Side-chain replacements in a nanobody designed against a plant autophagy-related protein

The target is an autophagy-related protein from the Pentapetalae, a group of flowering plants, and the sequence used here may be a single domain of it. The site is a largely acidic helical surface with a few exposed nonpolar side chains, together with a neighboring loop.

Target sequence: MGKAKSFKDEFTFEQRLDEATDMLAKYPDRVPVIAEKYSRTDLPVLEKKKFLVPKDMSVGHFIHILSGRLRLAPGKALFVFVKDTLPQTSCLLNSVYETYKDEDGFLYMCYSSEKTFGGVATVL

The binder is a nanobody (VHH) of 116 residues, and its starting sequence is: QLQLVESGGGLVQAGGSLRLSCTASGSVLLMGWFRQGPGKEREFVAYILWESGNTYYADSVKGRFTISRDNAKNTLYLQMNSLKSEDTAVYYCAARALYGRRGLVWGKGTRVTVSS

In silico complex, binder last:
Amino acid sequence: MGKAKSFKDEFTFEQRLDEATDMLAKYPDRVPVIAEKYSRTDLPVLEKKKFLVPKDMSVGHFIHILSGRLRLAPGKALFVFVKDTLPQTSCLLNSVYETYKDEDGFLYMCYSSEKTFGGVATVL
Amino acid sequence: QLQLVESGGGLVQAGGSLRLSCTASGSVLLMGWFRQGPGKEREFVAYILWESGNTYYADSVKGRFTISRDNAKNTLYLQMNSLKSEDTAVYYCAARALYGRRGLVWGKGTRVTVSS
């Protein structure tokens, strides 16, 4: 039985760089984001983990979109981490992207039902 | 077809420096360096976004290597300082063409050997 691979395990650095470069060139007002489940959360796995997010969208708005994609009950907690940090919900995605983007050109986010920091973003 | 020509490889003592060059035959969105050491898979070293000049580095080379470009010569450079035996590899120039198909274009590579 196969376990779902992380995006970085599934694709080589070259493939991810080429993809992110293409997305940024094609959609200059958006940023490429990978959202993946924290391994120890009770939240479901997203079927589609790759997003093109408007630069002027807030983190809070993006969390709302993720909550809908995950079909979470009203009031169910959802937190999004970038490298062990909880960005403020009022921050714009472009600010988070420019601060925390990976060398491959993607912004990696980890979602969880709890505020506890995992080391997932710093391990790979 | 976009073509890339590397130069500057050679033999150097540990702690020494080398500068690699790569000239592109056409316009690019980005250029960078990858390397493949003996018995290892090819790995990312550094790249530069051509228009903005923004640079990106693998953790293993941060603080020791500096990537730069000369727009007029359409040439990419990699300044490698404080070289270690682990830096021994064939260094490949890579680029994403500004026009044309998806995918990176690769040079033939230039060998760097770091001796103790």

Numbering runs sequentially along each chain and follows no antibody scheme. All structures, and all verdicts on whether a change helps, harms or preserves binding, are computed rather than measured.

The target's helix presents F13, E14, L17, D18, E19, T21 and D22, and its loop presents K101 and E103. In the starting model, binder residues F34 and F44 lie against target F13, while binder R42, R96 and R102 pair with acids along the helix. Each step below modifies the best design so far, called the template.

Step 1 combines L29V and R102K. In the template, binder L29 rests on target T21, and binder R102 lies across target D18 and D22, forming salt bridges with them and with E19. With these replacements, the nanobody is predicted to rank alongside the template, which is kept. V29 only grazes T21, while K102 retains the E19 salt bridge and rests on D22. Preserving a long, positive side chain probably makes the exchange tolerable.

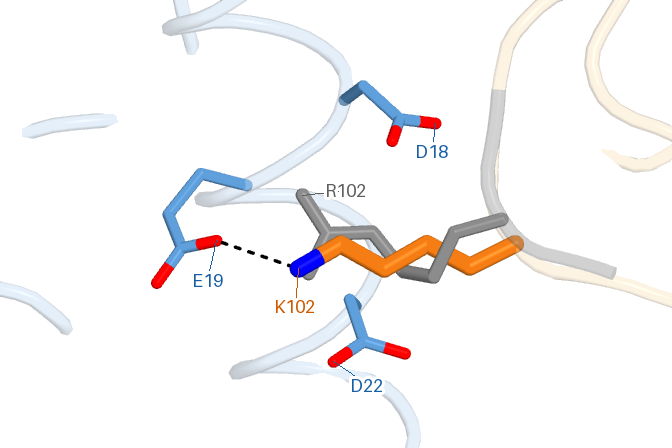
R102K beside target D18, E19 and D22, with the old side chain in gray, the new one in orange and target residues in blue. In every panel, a dashed line is a polar contact in that particular model; the discussion ignores those that don't recur across predictions.

Step 2 pairs V28I with L30Y. Binder V28 has no lasting contact with the target, whereas L30 sits against target L17 and T21. In this variant, predicted recognition of the target is poorer, and neither replacement is kept. The model settles on no reliable pose, so new contacts cannot be read. Tyrosine may be too bulky for the leucine's place, although this step cannot separate the two changes.

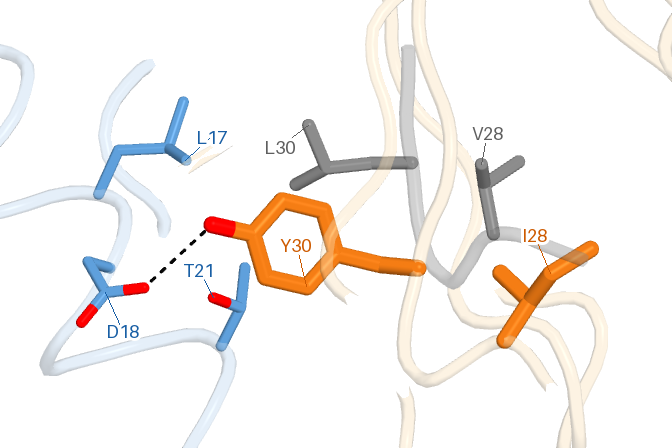
L30Y and V28I, shown with target L17, D18 and T21.

Step 3 is Y47I. Binder Y47 leans on target L17 and hydrogen-bonds to the backbone of target E103, linking the helix and the loop. For the binder carrying Y47I, the modelled association is strongly disfavored relative to the template, and no dependable pose emerges. Isoleucine is nonpolar but shorter and has no hydroxyl, so it probably cannot span both parts of the site.

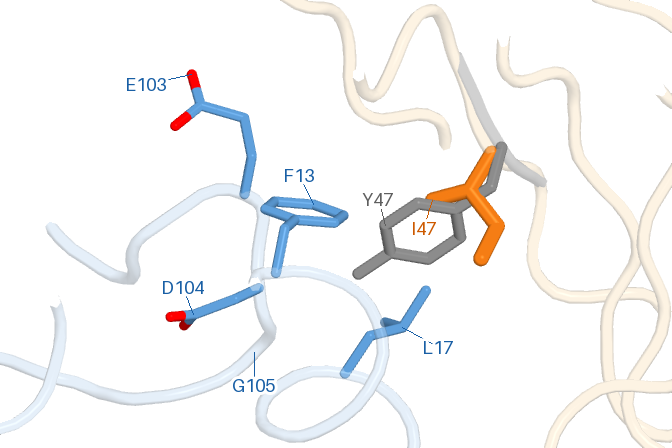
Y47I laid onto the template's pose, near target F13, L17 and E103.

Step 4 tries Y47K at the same tyrosine between target L17 and E103. This variant's interface is predicted to bind far worse, so Y47 stays. The nanobody cannot be placed with confidence. A positive charge might seem to suit the acidic loop, but the tyrosine's bond is to the backbone, and flexible lysine is probably a poor substitute for a ring against L17.

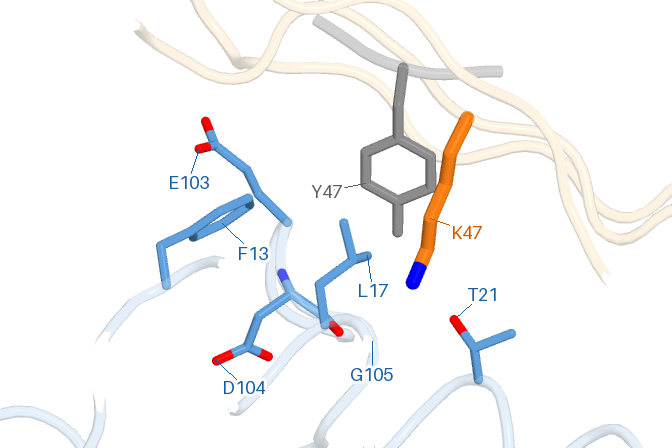
Y47K with target F13, L17, T21 and the loop from E103 to G105.

Step 5 is E51Q, at a binder residue with no persistent target contact. Computed binding after E51Q is on par with that of the template, which remains unchanged. Q51 also stays clear of the target. Removing a negative charge could help against an acidic site, but this one is probably too distant to matter.

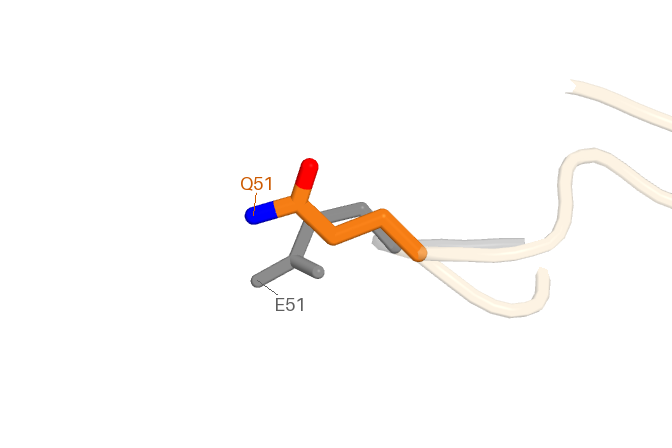
E51Q, with no target residue near enough to draw.

Step 6 is N54T, at another binder position without a stable contact to the target. With N54T, the nanobody is predicted to rank above the template, and it becomes the new template. T54 makes no stable contact either, so the contacts do not explain the gain.

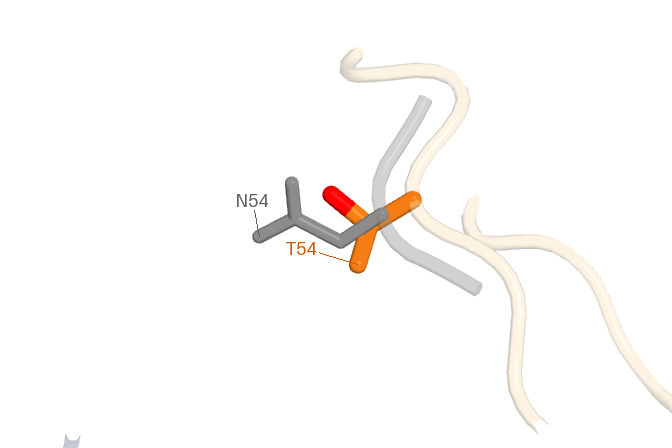
N54T, with no target residue close enough to appear.

Step 7 combines L30D and Y56R. Binder L30 covers target L17 and T21, while binder Y56 lies against target K101 and E103 and hydrogen-bonds to K101. In the double variant, modelled recognition is far poorer, and both replacements are dropped. No trustworthy pose is found. Either could be responsible: aspartate brings a charge to a nonpolar patch near target D18, and arginine brings a like charge toward K101.

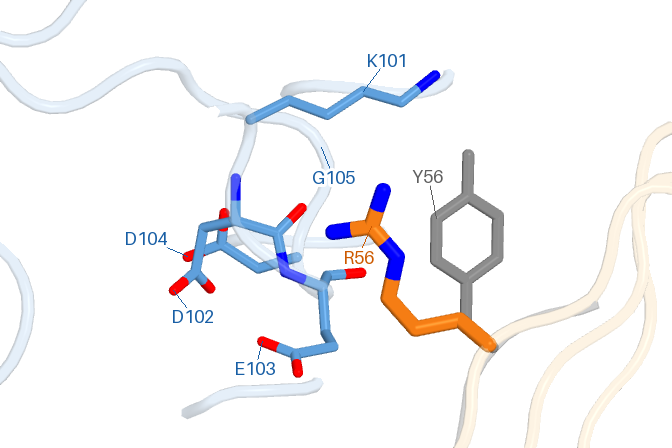
Y56R laid onto the template's pose, beside the target loop from K101 to G105.

Step 8 is R102S. In the current template, binder R102 stretches over target D18, E19 and D22, with salt bridges to D18 and D22. For the binder carrying R102S, association is predicted to be heavily disfavored, and the arginine is retained. The variant has no well-defined pose. Serine lacks both the reach and the charge that this acidic cluster appears to need.

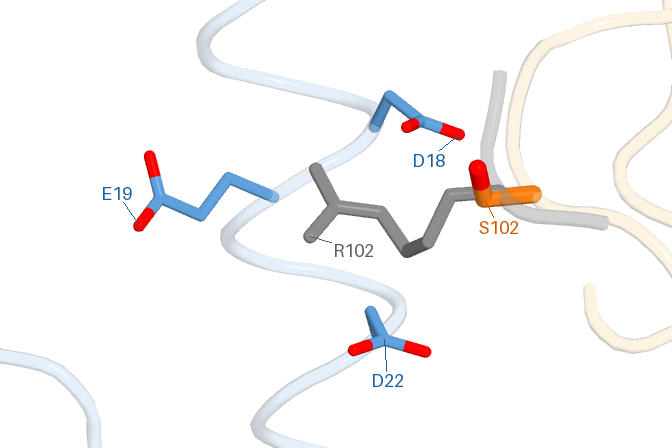
R102S facing target D18, E19 and D22.

Step 9 makes L30Y alone, replacing the leucine that touches target L17 and T21. The resulting interface is computed to bind far worse, and the template stands. Again there is no reliable pose, but this time the loss belongs to L30Y itself. The likely reason is that a large, rigid ring fits poorly where leucine meets the helix.

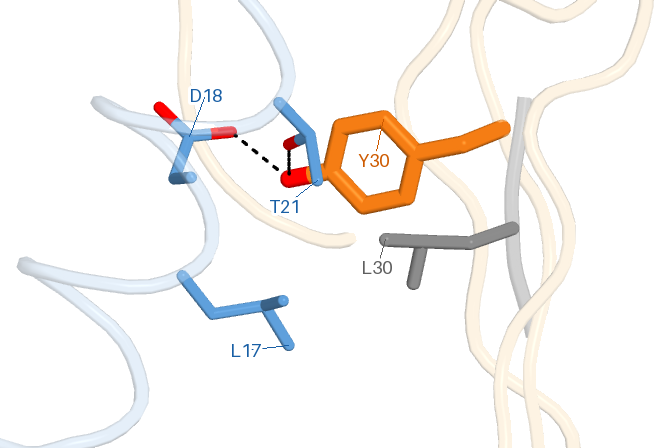
L30Y next to target L17, D18 and T21.

Step 10 joins L30F with R96A. Binder L30 contacts target L17 and T21. Binder R96 forms salt bridges with target D18 and D22, rests on D22 and hydrogen-bonds to the D18 backbone. Predicted binding after these replacements is much worse than the template's, and neither is carried forward. The pose is uncertain. Phenylalanine may crowd the helix, and alanine gives up the arginine's charge pairing, but their shares of the loss are unknown.

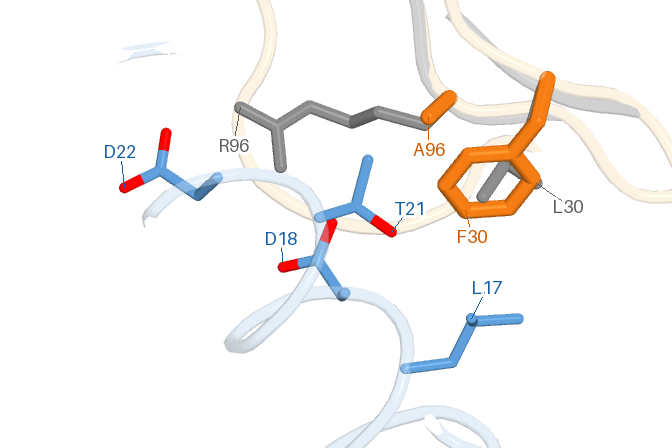
R96A and L30F laid onto the template's pose, with target L17, D18, T21 and D22.

Step 11 is L104N, at a binder leucine that lies against target E14. With L104N, the nanobody is expected to rank far below the template, so the leucine stays. No convincing pose results. Although glutamate has a charged tip, its stem is hydrocarbon, and a nonpolar side chain probably covers that stem better than a small amide does.

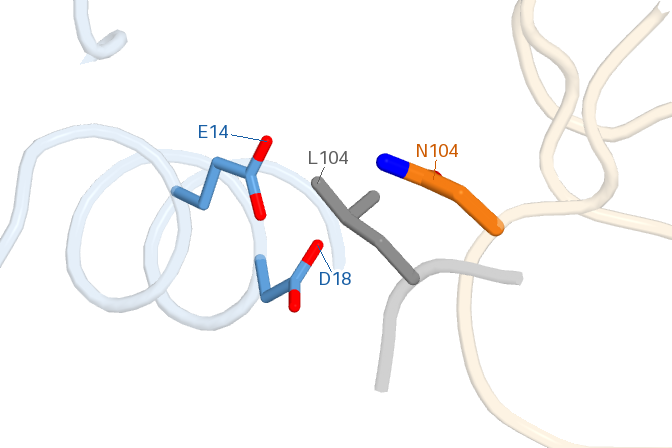
L104N near target E14 and D18.

Step 12 is R102Q, at the arginine spanning target D18, E19 and D22. In this variant, computed recognition is poorer, and the template is kept. Q102 has no lasting hold on the target, and other contacts shift. Binder L29 leaves target T21, and the hydrogen bonds from binder Y56 to target K101 and from the binder's G103 backbone to target D18 disappear. Binder L104 now touches D18, while binder R101 comes near the like-charged target K26. Set beside lysine and serine, glutamine suggests that a fairly long polar side chain is insufficient without the positive charge.

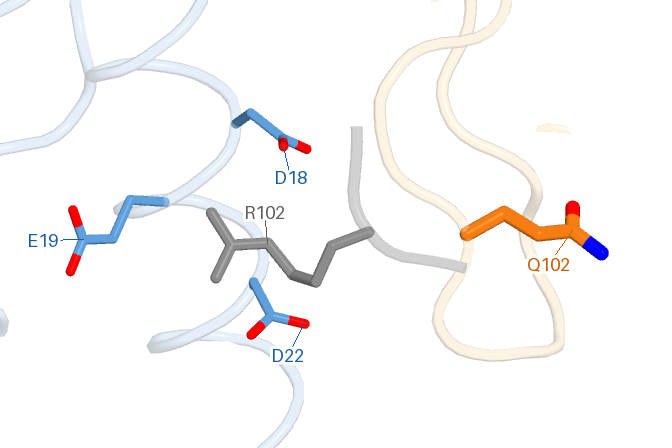
R102Q opposite target D18, E19 and D22.

Step 13 combines Y47G and Y56N. Binder Y47 links target L17 to the E103 backbone, and binder Y56 lies on target K101 and E103, hydrogen-bonding to K101. For the binder carrying both, predicted association is strongly disfavored, and the tyrosines remain. The model cannot place the variant reliably. Both rings facing the loop are gone, though the earlier replacements of Y47 suggest that losing that one could be enough.

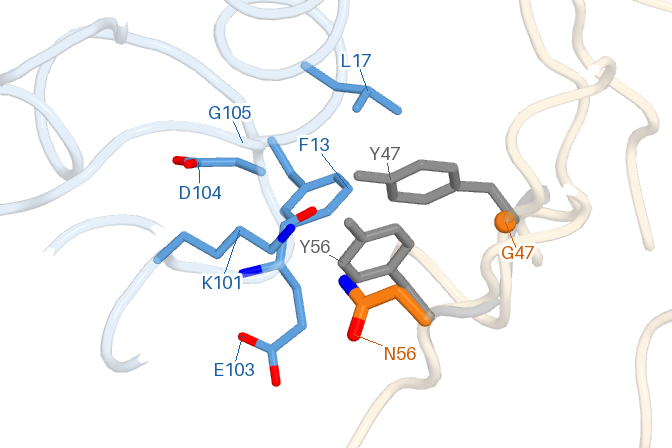
Y56N and Y47G laid onto the template's pose, with target F13, L17, K101 and E103.

Step 14 pairs R102A with G103S. Binder R102 engages target D18, E19 and D22, and the backbone of binder G103 hydrogen-bonds to D18. This variant's interface is modelled as binding far worse, and it is set aside. No clear pose is obtained. Losing the arginine could account for the result, as with R102S, so any effect of serine on the neighboring backbone remains unresolved.

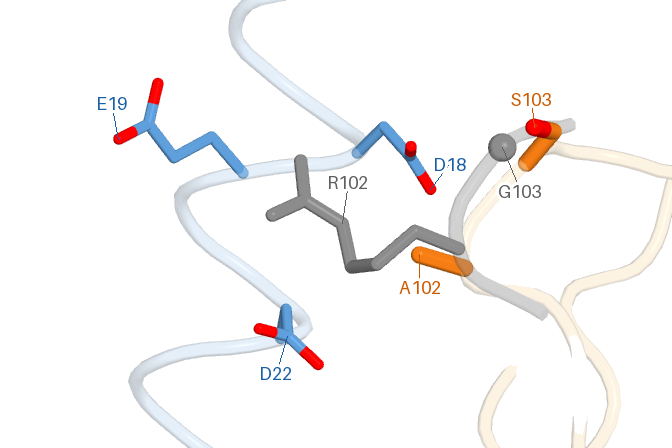
R102A and G103S, shown with target D18, E19 and D22.

Step 15 is Y56D, changing only the tyrosine that meets target K101 and E103. Binding after Y56D is predicted to be worse than the template's, so Y56 is kept. D56 still touches E103 but loses contact with K101, and no salt bridge forms. The short aspartate probably covers less of the loop while adding a negative charge beside an acid.

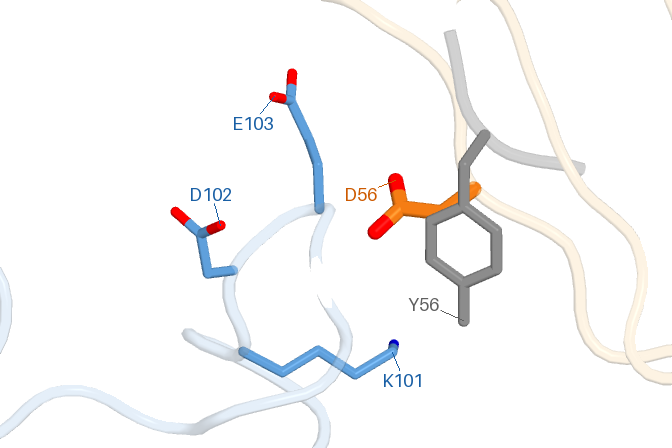
Y56D beside target K101, D102 and E103.

Step 17 comes after one further pair of replacements, R102Y and L104R, which make up step 16. Binder R102 lies over target D18, E19 and D22, and binder L104 rests on target E14. With this pair, the nanobody is predicted to rank far below the template, and neither is adopted. The pose is unresolved. Net charge is unchanged, which suggests that the placement of charged and nonpolar groups matters: an arginine at 104 does not appear to stand in for one at 102.

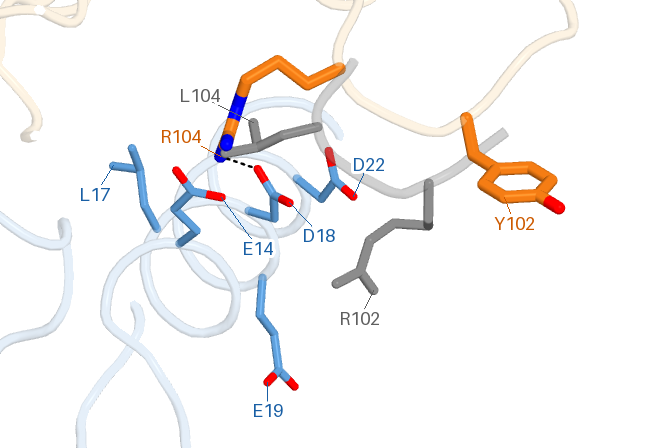
L104R and R102Y along target E14, L17, D18, E19 and D22.

Step 17 combines L29Q and L49Q. In the template, binder L29 touches target T21 and A25, while binder L49 has no regular target contact. In this variant, predicted recognition is better, and both replacements join N54T in the template. Q29 only brushes T21, and Q49 has no regular contact. Elsewhere, binder R96 settles against T21, and binder Y56 loses its hydrogen bond to target K101. These shifts do not clearly explain the improvement, and neither glutamine can be credited alone.

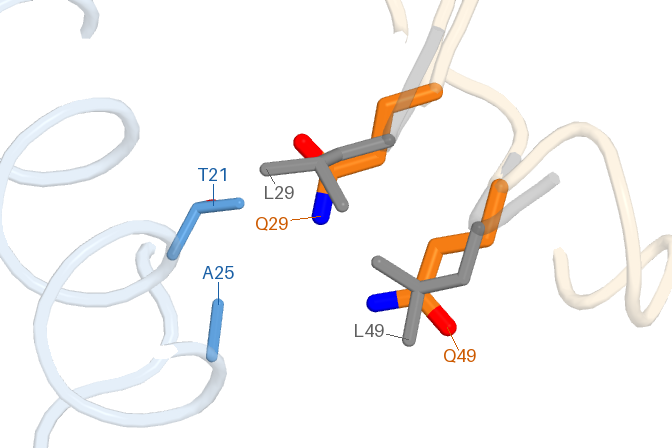
L29Q and L49Q, shown with target T21 and A25.

Step 18 is L104F, at the binder leucine lying against target E14. For the binder carrying L104F, the modelled association is favored over the template, and the replacement is kept. F104 maintains the E14 contact and extends to target L17 and D18. Binder R96 gives up its hydrogen bond to the D18 backbone and its close packing with target D22, and binder R102 no longer lies against target E19, but both arginines still form salt bridges. The ring probably helps by covering more of the helix with nonpolar surface, consistent with the loss seen for the smaller, polar asparagine.

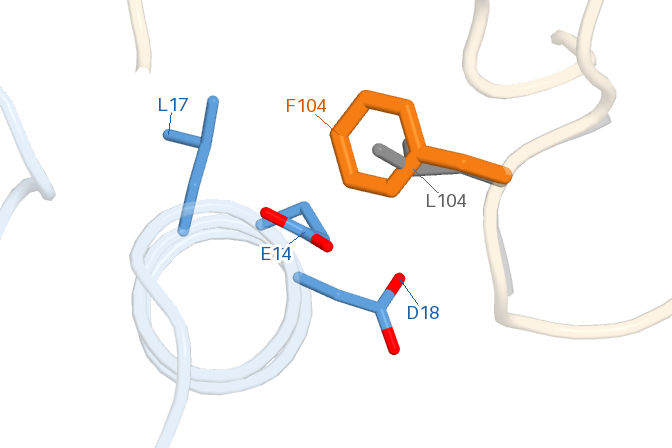
L104F next to target E14, L17 and D18.

The best design overall carries L29Q, L49Q, N54T and L104F. It is predicted to bind far better than the starting nanobody, and its interface is modelled with confidence.

Final sequence: QLQLVESGGGLVQAGGSLRLSCTASGSVQLMGWFRQGPGKEREFVAYIQWESGTTYYADSVKGRFTISRDNAKNTLYLQMNSLKSEDTAVYYCAARALYGRRGFVWGKGTRVTVSS

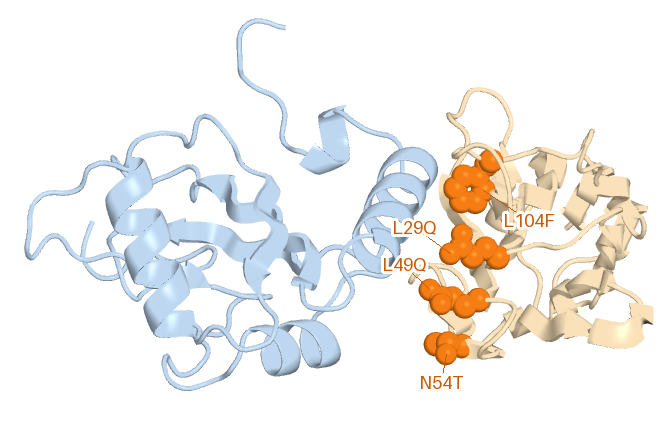
The whole final complex, with the target in pale blue, the binder in pale orange and the side chains that differ from the start as orange spheres.

Against this target, the predictions favor long, positive side chains facing the helix acids D18, E19 and D22. Binder position 102 is the clearest case: arginine serves well, lysine is tolerated in the one pairing tried, and every variant with a neutral residue there fares worse. Binder R96 joins the same cluster, though it is never changed alone. In the final model, binder R42 and K62 also pair with target E14 and E103, respectively, and binder F34, F44 and W106 gather around target F13 and E14, but these positions are untested.

Around target E14 and L17, the predictions favor nonpolar side chains of a particular size: phenylalanine at binder position 104 and leucine at 30. Toward the loop, they favor tyrosine at binder position 47, reaching from L17 to the E103 backbone, and tyrosine at 56, whose hydrogen bond to K101 appears dispensable. Binder positions 29, 49, 51 and 54, at or beyond the rim, accept neutral polar residues. The changes to avoid are removing the charge at 102, replacing the ring at 47, and placing tyrosine at 30, aspartate at 56 or a small polar side chain at 104.